Substitutions in a nanobody designed against an actinomycete Nudix hydrolase domain

Target, a Nudix hydrolase domain-containing protein from Actinomycetes: MPIPPYVAALRSHVGHDLLWLPGVTAVVRRARGPATEVLLVRRVDDGTWTPVTGIVDPGEEPAVAAAREALEEADVVIRVDRLARVGVTDEVAYPNGDRSVYLDLTFACTWVSGEGRVADDESTDVRWCTRDELEDLRPTLAAHMRARIEAALSGESAARFVTG

Starting nanobody (VHH): QVQLQESGGGLVQAGGSLRLSCVASGRISPDQIMVWFRQAPGKERKFVAAILRSATLYAESVKGRFTISRDNAKNTVHLQMNSLKPEDTAVYYCHSFDVGGEESYWGKGTQVTVSS

The site comprised a helical face of the target (A63, V64, A67, R68, L71 and E72), strand residues including V77, R79, V80 and S113, and neighboring loops. The starting nanobody met it through all three complementarity-determining regions (CDRs) and part of its framework. Residues are numbered sequentially along each chain, not by an antibody scheme, and all substitutions were in the binder. The structures and binding effects were computed rather than measured, and may be mistaken.

Round 1 combined I33->W in CDR1 with V99->G in CDR3. I33 had rested against target V77, while V99 had contacted target A63, V64 and A67 and shared a backbone hydrogen bond with V80. The pair was predicted to destabilize the complex greatly, and no reliable binding mode emerged. Tryptophan may have crowded the strand, or glycine may have left the helix uncovered.

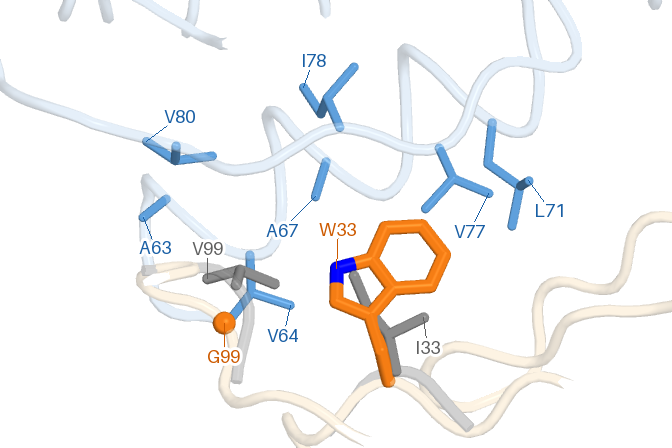
V99->G and I33->W near target A63, V64, A67, V77 and V80, with old side chains gray, new ones orange and target residues blue. Only one of the repeated predictions is pictured each time, with dashes for its possible hydrogen bonds; a bond that most other predictions lack is treated as absent in the text.

Round 2 introduced A50->I in CDR2 and G100->T in CDR3, where the old residues had only grazed target V77 and V80, respectively. This variant was predicted to bind more tightly and became the running best. I50 lay marginally against target L71 and V77, and T100 against R79 and V80. Elsewhere, binder R53 gained a salt bridge with target E60 and contact with V64, while binder I33, L52 and F97 lost contact with V77, L71 and R79, respectively. The benefit may have come from this rearrangement, and neither substitution could be credited alone.

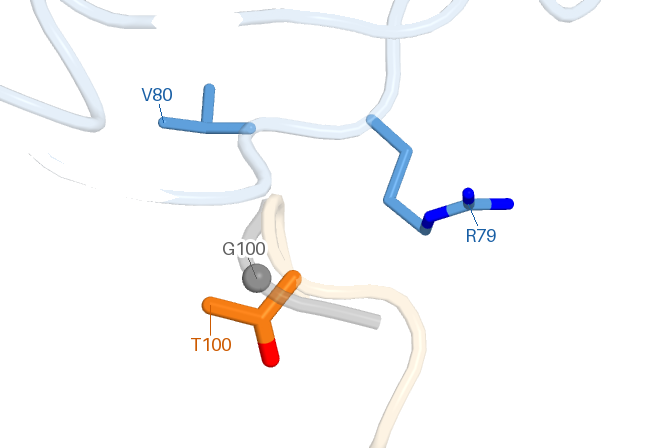
G100->T beside target R79 and V80.

In round 3, R53->G and L57->A shortened two CDR2 side chains. R53 had lain against target E60, V64 and the like-charged R68, forming the salt bridge with E60, and L57 had contacted target L71 and D75. The changes were expected to reduce affinity sharply, and the model could not place the binder with confidence. Losing the salt bridge was a plausible cause, although the effect of A57 was not separated.

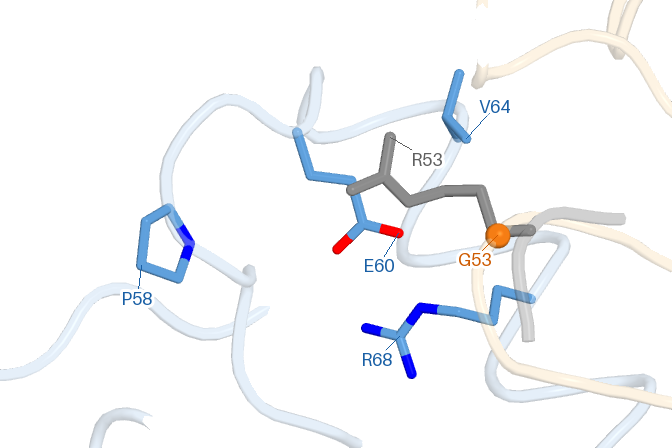
R53->G with target E60, V64 and R68.

Round 4 changed the same arginine alone, with R53->D reversing the charge that had paired with target E60. Binding was predicted to be far weaker, with no dependable pose. Aspartate might have suited target R68, but it probably lacked arginine's reach and would have repelled E60.

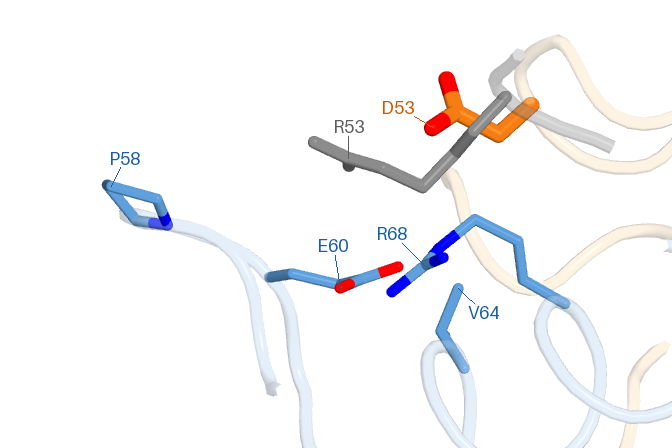
R53->D with target E60, V64 and R68.

Round 5 made the CDR1 substitution D31->I, at an aspartate that had leaned on target V64. It was predicted to destabilize the complex severely, leaving the binding mode unresolved. A hydrophobic residue beside a valine might seem favorable, so that contact did not explain the result. The loop may have needed a small polar side chain to keep its shape.

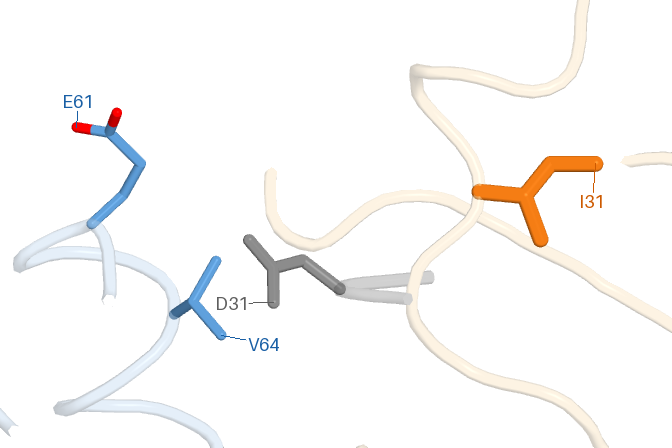
D31->I, overlaid on the earlier design's pose, near target E61 and V64.

Round 6 paired I50->T with F97->I in CDR3. I50 had brushed target L71 and V77, and F97 had rested on V77. Predicted affinity was essentially unchanged, and the running best was retained. T50 kept the same light contacts, whereas I97 made no consistent contact with the target. The aromatic ring therefore appeared dispensable in this setting, unless the two effects offset each other.

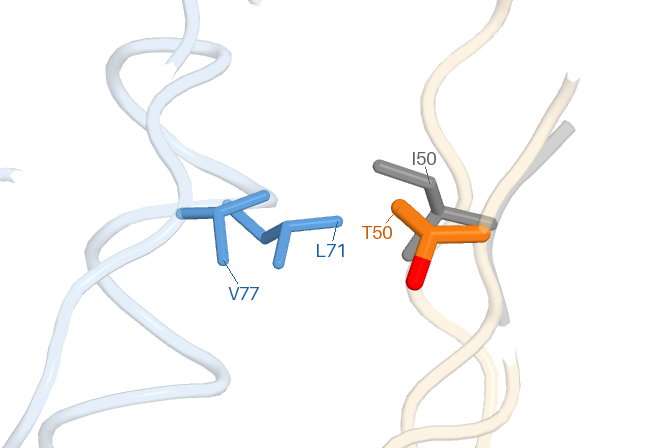
I50->T beside target L71 and V77.

Round 7 tested T56->L, at a CDR2 residue with no persistent target contact. The substitution was expected to enhance affinity and was carried forward. L56 also stayed clear of the target, so the contacts offered no explanation. An indirect effect on the CDR2 conformation was possible.

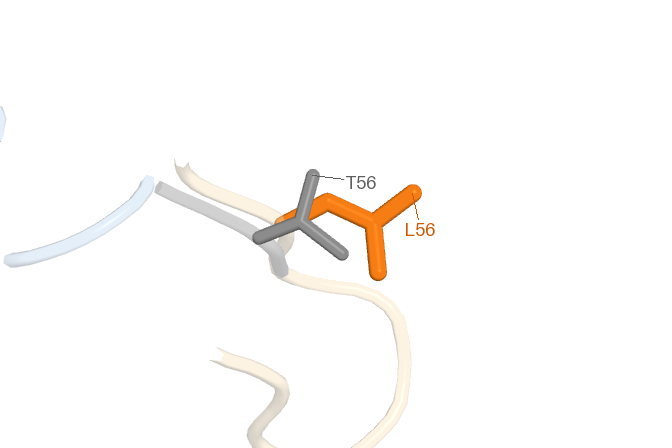
T56->L, with no target residue close enough to be drawn.

Round 8 altered CDR2 with I50->D, L52->P and L57->I. I50 had skimmed target L71 and V77, L52 had lain against A67 and R68, and L57 against L71 and D75. The variant was predicted to bind much more weakly than the new running best and had no credible pose. A carboxylate beside hydrophobic residues, a proline constraining the backbone or a beta-branched side chain at 57 could each have contributed.

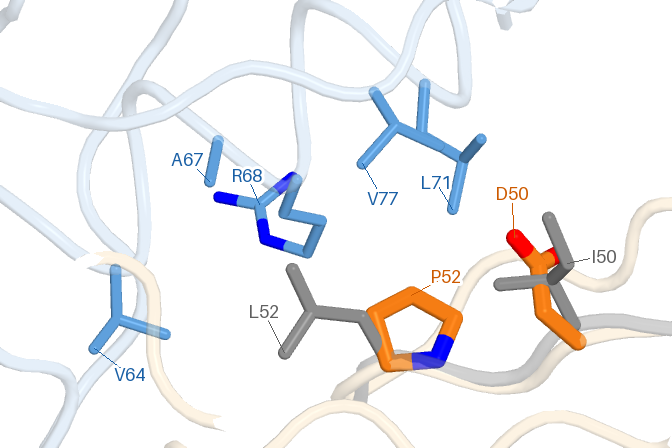
L52->P and I50->D, overlaid on the earlier design's pose, near target A67, R68, L71 and V77.

Round 9 brought together D31->V, S54->K and V99->W. D31 had contacted target V64, and S54 in CDR2 had hydrogen-bonded to target E72. V99 had sat among target A63, V64, A67 and V80, with its backbone bonded to V80. A large reduction in affinity was expected, and the binder's position became uncertain. Valine at 31 resembled the isoleucine of round 5, and tryptophan may have been too large for the space at 99, but no single cause was isolated.

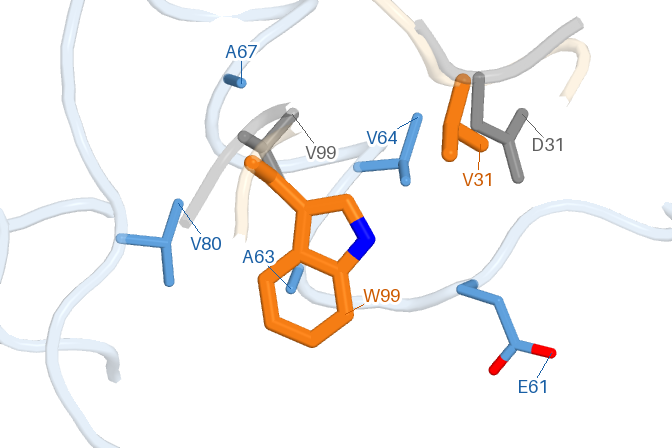
V99->W and D31->V, overlaid on the earlier design's pose, near target A63, V64, A67 and V80.

Round 10 made the conservative substitution R53->K. In the running best, R53 had contacted target E60 and V64, with a salt bridge to E60 and a hydrogen bond to the backbone of G59. The lysine variant was predicted to bind more weakly. K53 still reached target E60 and V64 and also lay against R68, but formed neither polar interaction. Positive charge alone thus seemed insufficient without arginine's longer reach and branched hydrogen-bonding group.

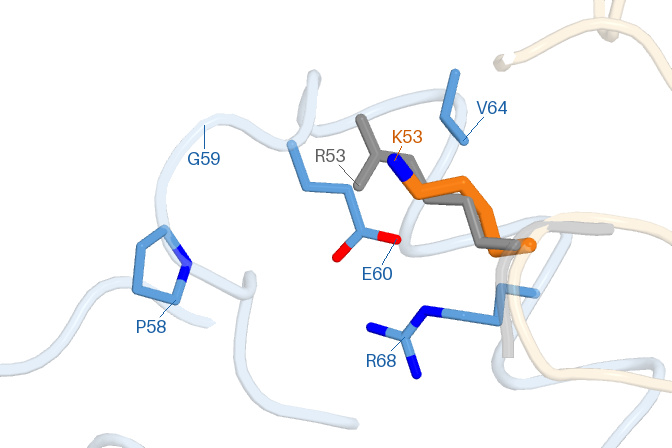
R53->K with target G59, E60, V64 and R68.

In round 11, D31->E, L52->F and V99->L each enlarged a side chain facing the target helix. D31 had touched V64, L52 had touched A67 and R68, and V99 had touched A63, V64 and A67 as well as strand residue V80. Together they were predicted to destabilize the complex greatly, and no trustworthy arrangement was found. Since each residue kept its general chemistry, the result suggested little spare room at one or more of these positions.

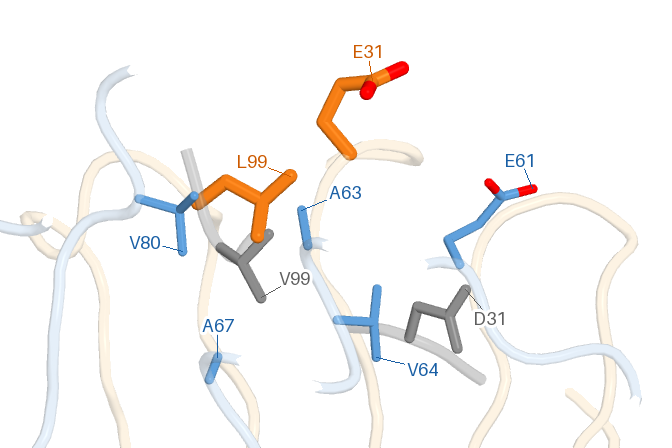
V99->L and D31->E near target A63, V64, A67 and V80.

Round 12 applied D31->N alone, removing the charge from the residue beside target V64. The predicted stability of the complex stayed about level, and the running best stood. N31 preserved the contact, and binder L52 now also reached V64. Taken with round 5, this suggested that shape and polarity mattered more than charge at 31.

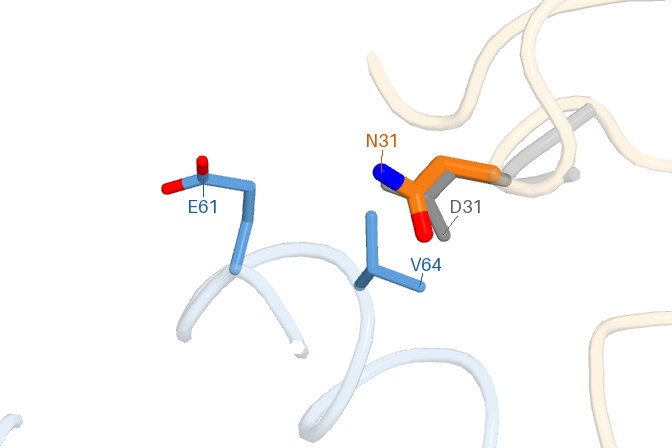
D31->N near target E61 and V64.

Round 13 combined D31->N with I50->A, a return to the starting residue, and L57->G. D31 had rested on target V64, I50 had grazed L71 and V77, and L57 had pressed against L71 and D75. The design was predicted to bind far more tightly and became the running best. N31 kept V64, A50 settled against L71, and G57 only brushed L71 and D75. Binder I33 and V35 gained contact with target V77, and framework F37 with S113. The binder's S54 lost its hydrogen bond to E72, and V99 lost its packing against V80 while keeping the backbone bond. Because D31->N alone had been neutral, the smaller residues at 50 and 57 may have let the binder sit closer to the target strands, though their shares were not separated.

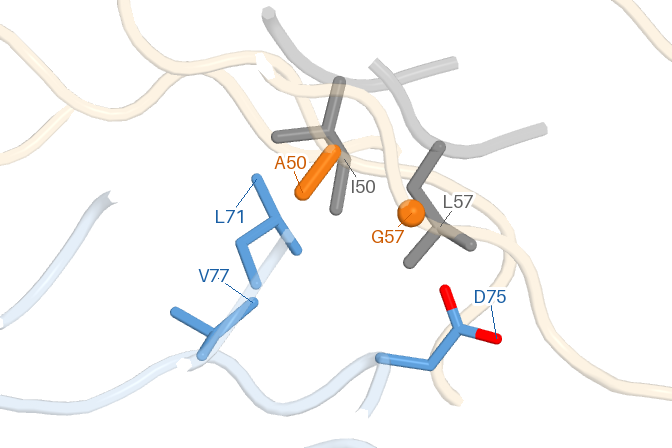
L57->G and I50->A with target L71, D75 and V77.

Round 14 tested Y58->F in CDR2, at a tyrosine whose backbone had hydrogen-bonded to target D75 and R117. No appreciable change in affinity was expected, and Y58 was kept. F58 made the same bonds, consistent with an interaction that did not depend on the side-chain hydroxyl.

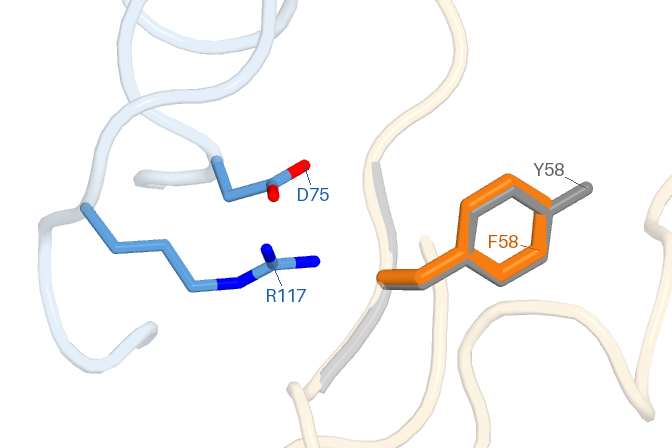
Y58->F with target D75 and R117.

Round 15 added a methyl group through G57->A, where glycine had lightly touched target L71 and D75. This was predicted to destabilize the complex. A57 lay against D75, and binder E60 gained a backbone hydrogen bond to target E115. However, binder F47 lost contact with target V77, A50 with L71, and R53 with V64. Even a small side chain apparently displaced the binder from the fit reached in round 13.

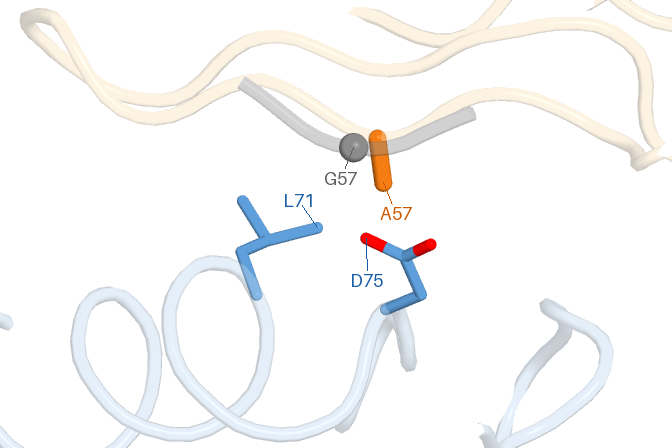
G57->A beside target L71 and D75.

Round 16 comprised R53->K, G57->Q and Y58->W. R53 had contacted target V64 and formed the salt bridge with target E60, G57 had skimmed L71 and D75, and the Y58 backbone had bonded to D75 and R117. Much weaker binding was predicted, without a well-defined pose. Lysine at 53 and an added side chain at 57 had each been unfavorable alone and probably contributed here, while the effect of W58 remained unknown.

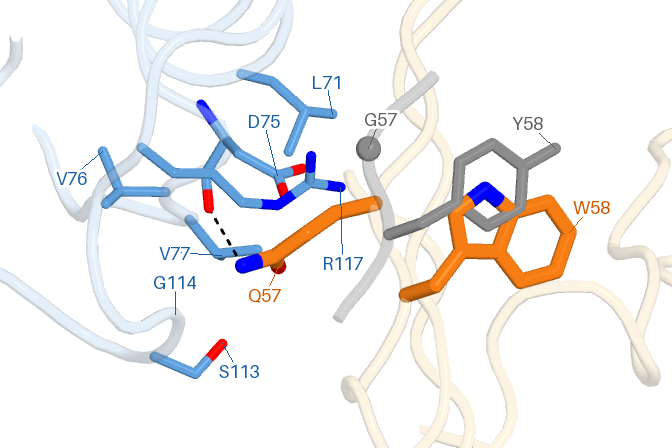
G57->Q and Y58->W near target L71, D75, V77 and R117.

Round 17 joined A55->Y in CDR2 with F97->I. A55 had nestled against target R68, L71 and E72, and F97 against V77 and V112. The pair was expected to reduce affinity substantially. Y55 contacted R68 and E72 but not L71, and I97 made no lasting target contact. Binder R53 also lost V64, and framework K63 lost a salt bridge with target D75. Tyrosine may have held CDR2 away from the helix. F97->I had been tolerated in round 6, but the ring had since gained V112 and could have mattered more.

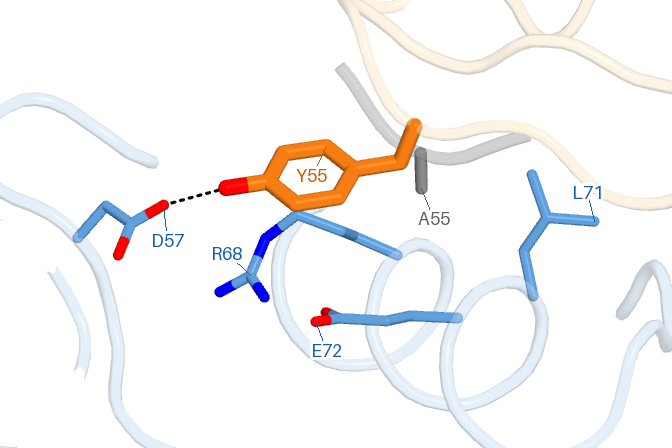
A55->Y with target R68, L71 and E72.

Round 18 made the single substitution A55->K, replacing the alanine that had lain against target R68, L71 and E72. The variant was predicted to bind more weakly. K55 contacted R68 and formed a salt bridge with E72, but the L71 contact disappeared, as did the bridge between binder K63 and target D75. As with tyrosine, a larger side chain seemed to disturb the close fit, and the new charge pair did not compensate.

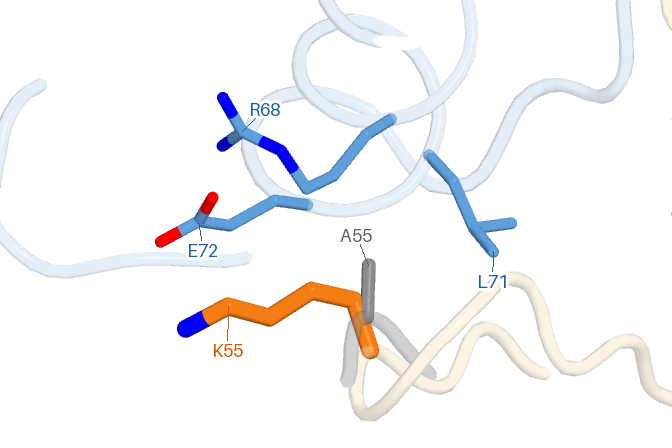
A55->K with target R68, L71 and E72.

The best design overall was that of round 13, which differed from the start by D31->N, T56->L, L57->G and G100->T. It was predicted to bind far more tightly than the starting nanobody, with a confidently modelled interface.

Final nanobody: QVQLQESGGGLVQAGGSLRLSCVASGRISPNQIMVWFRQAPGKERKFVAAILRSALGYAESVKGRFTISRDNAKNTVHLQMNSLKPEDTAVYYCHSFDVTGEESYWGKGTQVTVSS

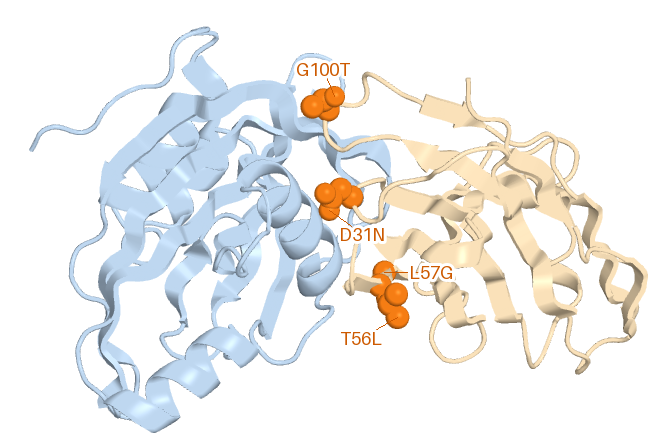
The final complex, with the target pale blue, the binder pale orange and side chains that differ from the start shown as orange spheres.

Overall, the predictions favored a binder that lay close against the target helix and strands. Single substitutions supported arginine at 53 to pair with target E60, glycine at 57 beside L71 and D75, compact alanine at 55 against R68, L71 and E72, and aspartate or asparagine at 31 beside V64. Leucine at 56 was also favored, for reasons the contacts did not reveal. Position 58 bonded through its backbone and accepted tyrosine or phenylalanine.

Hydrophobic binder residues carried most of the remaining modelled interface, although none was varied alone. A50, L52 and V99 covered the helix, with V99 also bonding to the backbone of target V80, and I33, V35, F37, F47 and F97 covered the strands around V77, V112 and S113. Framework E60 and K63 added salt bridges to target R117 and D75, respectively. The predictions argued against replacing R53, even with lysine, adding a side chain at 57, enlarging 55 or placing isoleucine at 31. Less directly, they disfavored changing the size of the residues at 52 and 99.